A nanobody against a HicB family antitoxin

The starting design is a 124-residue nanobody that sets all three CDR loops against a type II toxin-antitoxin system HicB family antitoxin from an Anaerolineae bacterium. The target sequence may be one domain of that protein. Every structure and binding effect here comes from computation, and none from experiment.

Target: MSNAQEFVEGRRISLYKDENGYWIAEVPSLSGCATDGKTREETLERVKEAIELWIEAAHDHNEPIPKTF

Starting nanobody: EVQLVESGGGLVQPGGSLRLSCAASGRTFSILPMGWYRQAPGKGRELVAGISASGGRTGYADSVKGRFTISRDNAKNTLYLQMNSLRPEDTAVYYCAFSLDLRIDVMTVEYDYWGQGTLVTVSS

Folding the sequences together gives this model.
């Protein structure tokens, strides 16, 4: 693993590889917001879309949007 | 928005095979965890298989392990369930589903958005 801390859409991302070599991105500030991908770049792109969808869904269900941390 | 249409169901003899397809519409297919549920007559729904957004993680109910294979083709916005060695107890309406809970633990996610279903009947 290299070194830089990752942020996407202003939110901290936990980014790592699993035992099968797939990248995992989790968004600690958004419960249930995570994705996977074959490459680091693909996974970061997918997590951006996942964050946007998570926020859209929370808004559509009148649920609060957690603050970033 | 994602809309789901299942197909591929039918009547098949025990030991036979079927491949179910789920056509999805909407630009967000590739980020959604997906699953297949089934509901037999007079029974509750059962999660049969789940798959992560990239397809890199899959999971199965014990009742179908080794016989069913879930897969997805994100370029075609299509989810698949290959069903082999079918048994009469596999008779059910099968539903394709997705969740806005984007966790990668595909068998513990509740998939709340379902298609119309496709009937599989396994009968001698």
């Amino acid at each position: 693993m290299s070194n830089a801390q990752e942020f996407v859409e202003g939110r901290r991302i936990s980014l790592y590889k699993d035992e099968n070599g797939y990248w995992i991105a989790e968004v600690p500030s958004l419960s249930g917001c995570a994705t996977d991908g074959k490459t680091r770049e693909e996974t970061l792109e997918r997590v951006k879309e996942a964050i946007e969808l998570w926020i859209e869904a929370a808004h559509d269900h009148n649920e609060p949007i957690p603050k970033t941390f | 928005e994602v809309q789901l249409v299942e197909s591929g169901g039918g009547l098949v003899q025990p030991g036979g095979s079927l491949r179910l397809s789920c056509a999805a519409s909407g630009r967000t297919f590739s980020i959604l965890p997906m699953g297949w549920y089934r509901q037999a007559p007079g029974k509750g729904r059962e999660l049969v298989a789940g798959i992560s957004a990239s397809g890199g993680r899959t999971g199965y109910a014990d009742s179908v392990k080794g016989r069913f294979t879930i897969s997805r083709d994100n370029a075609k916005n299509t989810l698949y369930l290959q069903m082999n060695s079918l048994r009469p107890e596999d008779t059910a309406v099968y539903y394709c589903a997705f969740s806005l809970d984007l966790r990668i633990d595909v068998m513990t996610v509740e998939y709340d958005y379902w298609g119309q279903g496709t009937l599989v009947t396994v009968s001698s």

Numbering is sequential along each chain. In CDR1, I31 rests on the target's helical R46, E49 and L53, and the backbone of S30 hydrogen-bonds to R46. CDR2 faces the target's strands, where its S52 and S54 hydrogen-bond to D36 and its R57 forms a salt bridge with D18. In CDR3, L100 meets target L53, L102 and R103 bond to the target backbone at G32 (L102 also at A34), and I104 lies against target I24, A34 and T35. Changes are always to the nanobody, and each round builds on the running best.

1. I31V/G56V is predicted to boost binding and becomes the running best. In CDR1, the shorter V31 gives up target R46 and L53, keeps E49 and picks up A50. In CDR2, glycine only grazed target Y22 and D36, whereas V56 sits against both and reaches K38. That added surface may outweigh the loss of backbone bonds from L102 to target A34 and from R103 to target G32, though neither change is tested alone.

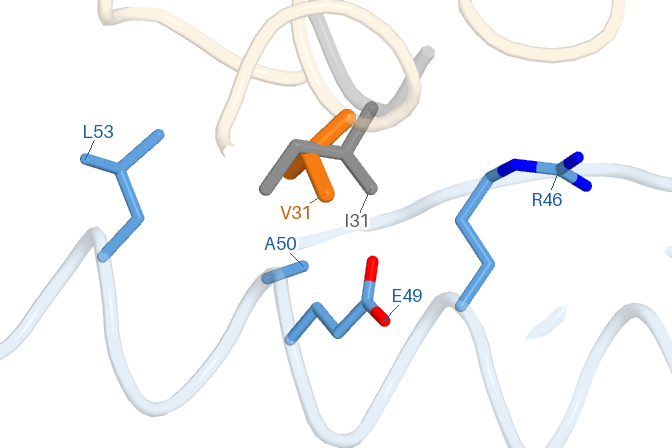
I31V beside target R46, E49, A50 and L53, with the old side chain gray, the new one orange and target residues blue. These views use one predicted model apiece and draw its polar contacts as dashes; the text goes by what most predictions agree on, which may be fewer bonds.

2. With S54H, predicted affinity decreases sharply, and the change is dropped. CDR2's S54 hydrogen-bonds to target D36 through both backbone and side chain, while the histidine variant has no reliable pose. An imidazole ring is probably too large to stand in for a hydroxyl so close to the carboxylate.

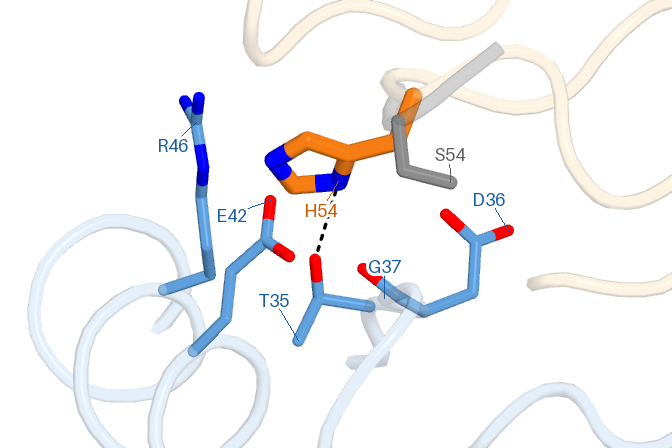
S54H with target T35, D36, G37, E42 and R46.

3. S52A/A53L is computed to be strongly unfavorable. No dependable complex emerges, so explanations rest on the earlier structure. Alanine removes the hydroxyl that S52 offers target D36, and leucine adds bulk where A53 just brushes target T35, D36 and R46. Either CDR2 change could be responsible.

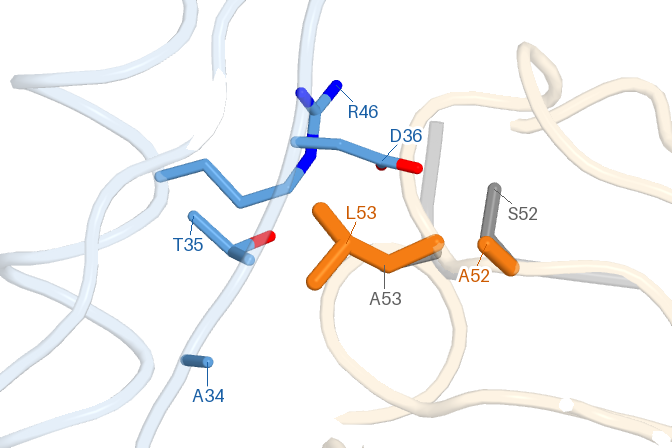
S52A/A53L laid onto the earlier design's pose, near target A34, T35, D36 and R46.

4. A53T/L100F is predicted to destabilize the complex severely, leaving its geometry uncertain. Both original residues make only glancing contact, A53 near target D36 and CDR3's L100 with target L53 and A57. Such light contacts do not explain the loss, though the larger side chains may lack room or disturb their loops.

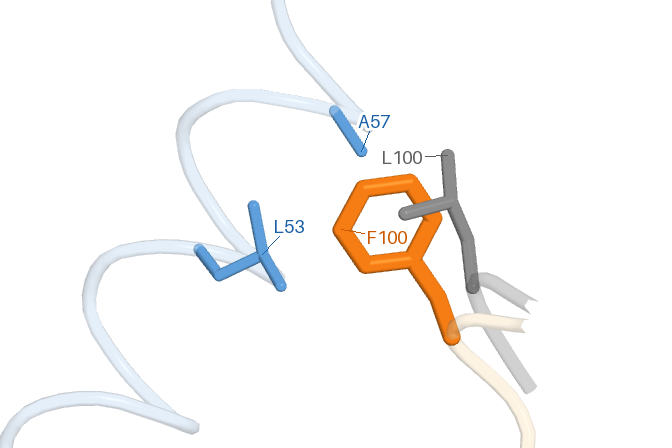
L100F laid onto the earlier design's pose, beside target L53 and A57.

5. Predicted affinity is far lower for V31I/I104G, which finds no convincing placement. Isoleucine at 31 was compatible with the starting pose, so suspicion falls on the glycine. It removes the side chain that covers target I24, T35 and D36 and probably loosens CDR3.

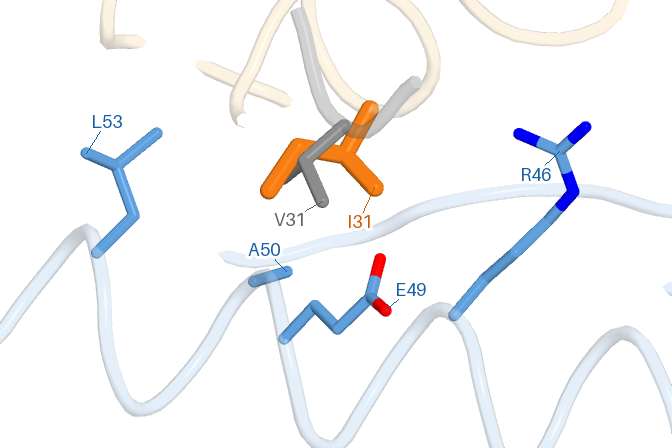
V31I with target R46, E49, A50 and L53.

6. S30D/S54V is predicted to diminish binding greatly, and the model cannot settle on a pose. S30 bonds to target R46 through its backbone, which aspartate could in principle still do. Valine at 54, however, puts a branched, nonpolar group where a hydroxyl met target D36, making it the likelier cause.

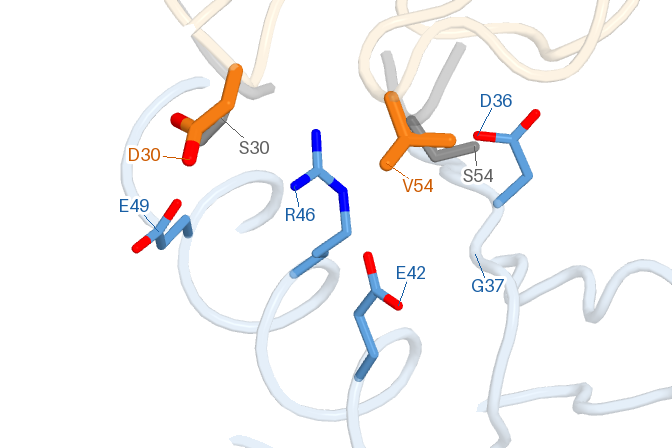
S30D/S54V with target D36, G37, E42, R46 and E49.

7. For V56A/D101Q, predicted affinity decreases. A56 keeps target Y22 but no longer reaches D36 or K38, while CDR3 position 101 only skims target G32 as either residue. L102 regains its backbone bond to target A34, yet the running best stands. Together with round 1, this suggests that valine's extra bulk at 56 is useful.

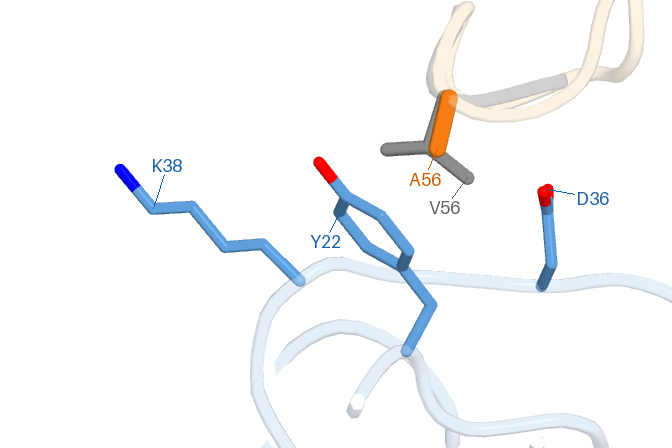
V56A with target Y22, D36 and K38.

8. S52N is computed to be highly unfavorable. The serine hydrogen-bonds to target D36, and with asparagine there is no trustworthy pose. An amide can also donate hydrogen bonds, so this lone change suggests that the site depends on serine's short reach and geometry as well as its polarity.

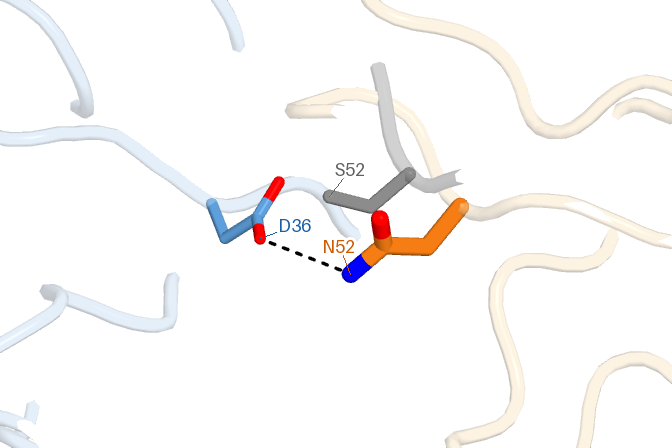
S52N beside target D36.

9. A53L/R57H is predicted to weaken binding sharply, with no clear docking arrangement. Histidine is shorter than arginine and mostly neutral, so it would hardly preserve the salt bridge from R57 to target D18. Leucine at 53 may also crowd the target's strand, as proposed in round 3, and the two effects cannot be separated.

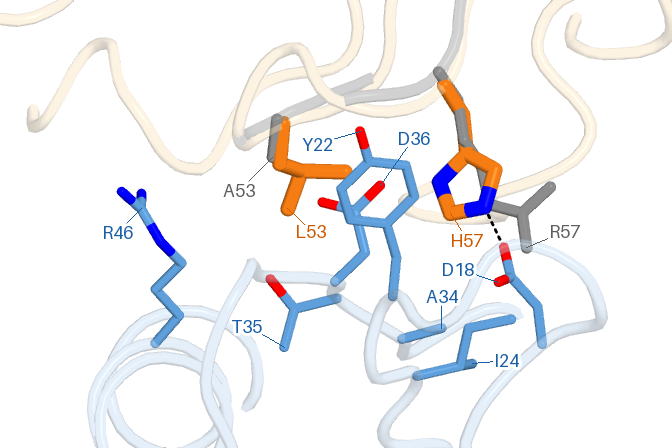
A53L/R57H with target D18, Y22, D36, R46 and their neighbors.

10. With S52R/L100I, predicted affinity is much lower and the pose is unresolved. Arginine complements the charge of target D36 but is probably far too long for the spot S52 occupies. Isoleucine also alters the branching at 100, near target L53 and A57, so its share of the loss is unknown.

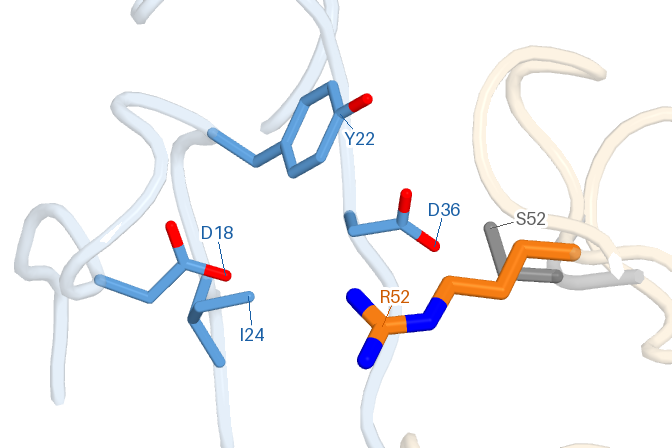
S52R with target D18, Y22, I24 and D36.

11. T28W/S30E is predicted to stabilize the complex and is carried forward. In CDR1, T28 touched only target L53, whereas W28 spreads across E49, E52 and L53. E30 keeps the backbone bond to target R46. The broad indole covering more of the helix is a plausible source of the gain, although an acid near R46 may also contribute.

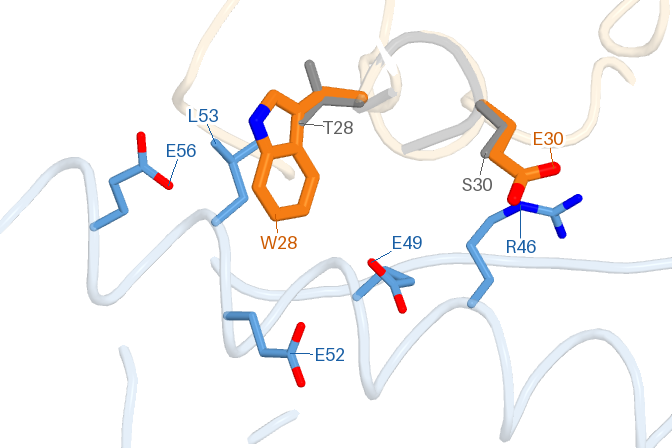
T28W/S30E with target R46, E49, E52, L53 and E56.

12. V31Y/L102M is computed to be unfavorable. Y31 retains target R46 and E49 but loses A50. In CDR3, M102 extends beyond target A50 and L53 to C33, A34 and W54, while giving up the backbone bond to A34 that L102 makes in the running best. Binder L100 and I104 lose target L53 and T35, respectively, and E30 gains a salt bridge to target R46. The larger side chains may shift the loops out of their better fit.

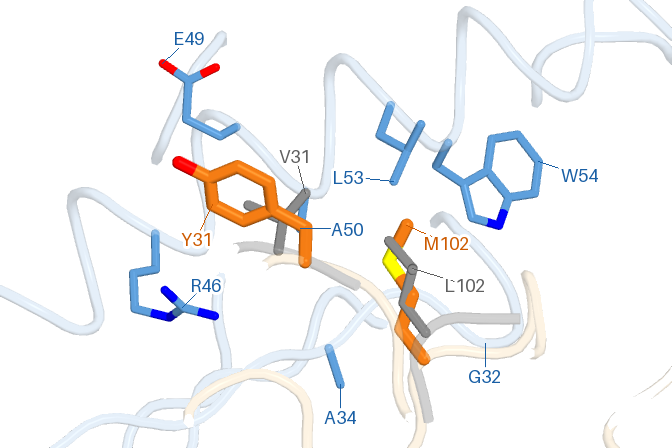
V31Y/L102M with target G32, A34, R46, E49, A50, L53 and W54.

13. With I104P, predicted affinity increases, and this design becomes the running best. Proline keeps target I24 and trades T35 for D36. Elsewhere, W28 exchanges target E49 for E56, V56 leaves target D36, and L100 eases off target L53. These contacts show no obvious net gain. Proline may instead help by stiffening CDR3 while still offering a nonpolar surface, neither of which glycine could do in round 5.

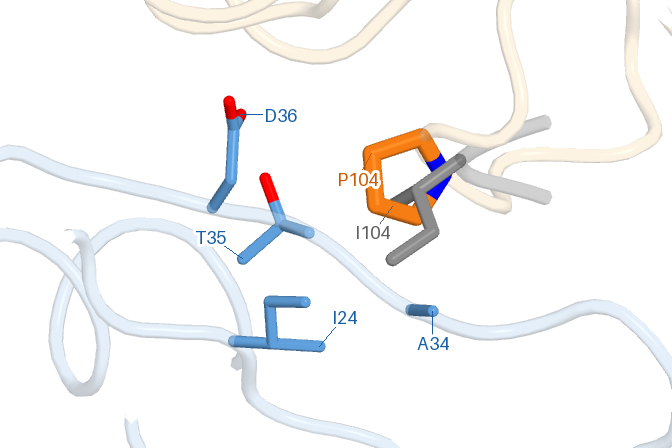
I104P with target I24, A34, T35 and D36.

14. L32N is predicted to destabilize the complex greatly. CDR1's L32 lies against target L53, and the asparagine variant cannot be placed with any assurance. A polar amide is a poor partner for leucine, so lost hydrophobic contact is a likely cause, perhaps along with poorer support for the loop.

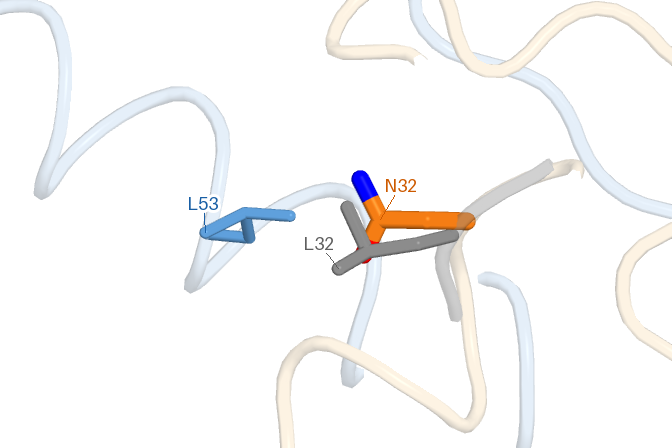
L32N beside target L53.

15. V31F/A53T is predicted to diminish binding and is set aside. T53 forms new hydrogen bonds to target T35, D36 and R46, and E30 gains a salt bridge to R46. W28 recovers target E49, and V56 regains target D36 as P104 loses it. F31, like Y31 earlier, meets target R46 and E49 but misses A50, suggesting that an aromatic ring fits poorly here. The extra polar bonds may also fail to repay the cost of displacing water.

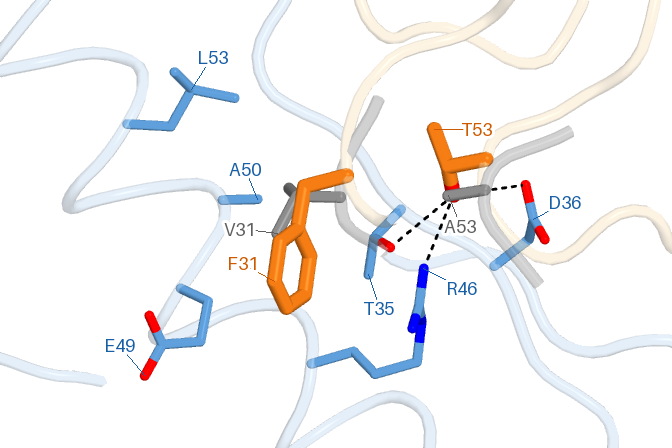
V31F/A53T with target T35, D36, R46, E49, A50 and L53.

16. S54R/L100V is computed to be very unfavorable, with no credible pose. Valine shortens a side chain that only brushes target G32, L53 and A57. Arginine removes the small hydroxyl bonded to target D36, which, given round 2, could be enough to account for the result.

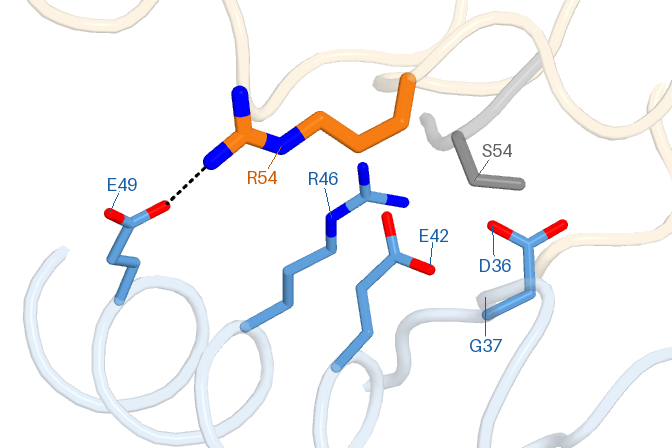
S54R with target D36, G37, E42, R46 and E49.

The best design overall comes from round 13 and carries T28W/S30E/I31V/G56V/I104P. Its predicted affinity is far higher than that of the start, though confidence in the modelled interface is only moderate.

Final nanobody: EVQLVESGGGLVQPGGSLRLSCAASGRWFEVLPMGWYRQAPGKGRELVAGISASGVRTGYADSVKGRFTISRDNAKNTLYLQMNSLRPEDTAVYYCAFSLDLRPDVMTVEYDYWGQGTLVTVSS

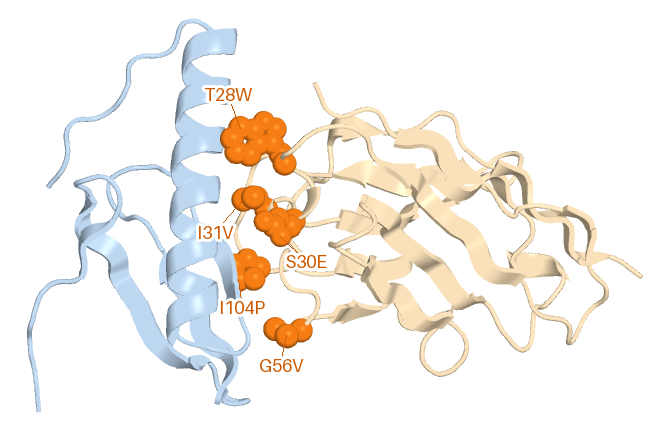
The whole final complex, with the target pale blue, the nanobody pale orange and side chains that differ from the start as orange spheres.

On the target's strands, the predictions favor small hydroxyl donors around D36, supplied by binder S52 and S54. Every replacement of either serine fares much worse, including the lone changes S52N and S54H. Nearby, the preferred designs keep a small alanine at 53, valine at 56 against target Y22 and K38, and arginine at 57 paired with target D18.

On the helix, the predictions favor nonpolar cover of target L53 by binder W28, L32 and L102, with a compact V31 reaching target A50. Binder R27 adds salt bridges to target E49 and E52, though it is never varied, and the backbone of E30 holds target R46. In CDR3, L102 bonds to the backbone of target G32, and a rigid proline at 104 is preferred against target I24.

The predictions argue against larger residues at 52 and 54 and a polar amide at 32. Less certainly, since these come in paired changes, they disfavor aromatics at 31, bulk at 53, histidine at 57, substitutions at 100, methionine at 102 and glycine at 104. Extra contacts alone do not ensure higher predicted affinity, and they appear most useful when the close fit around target D36 and A50 is preserved.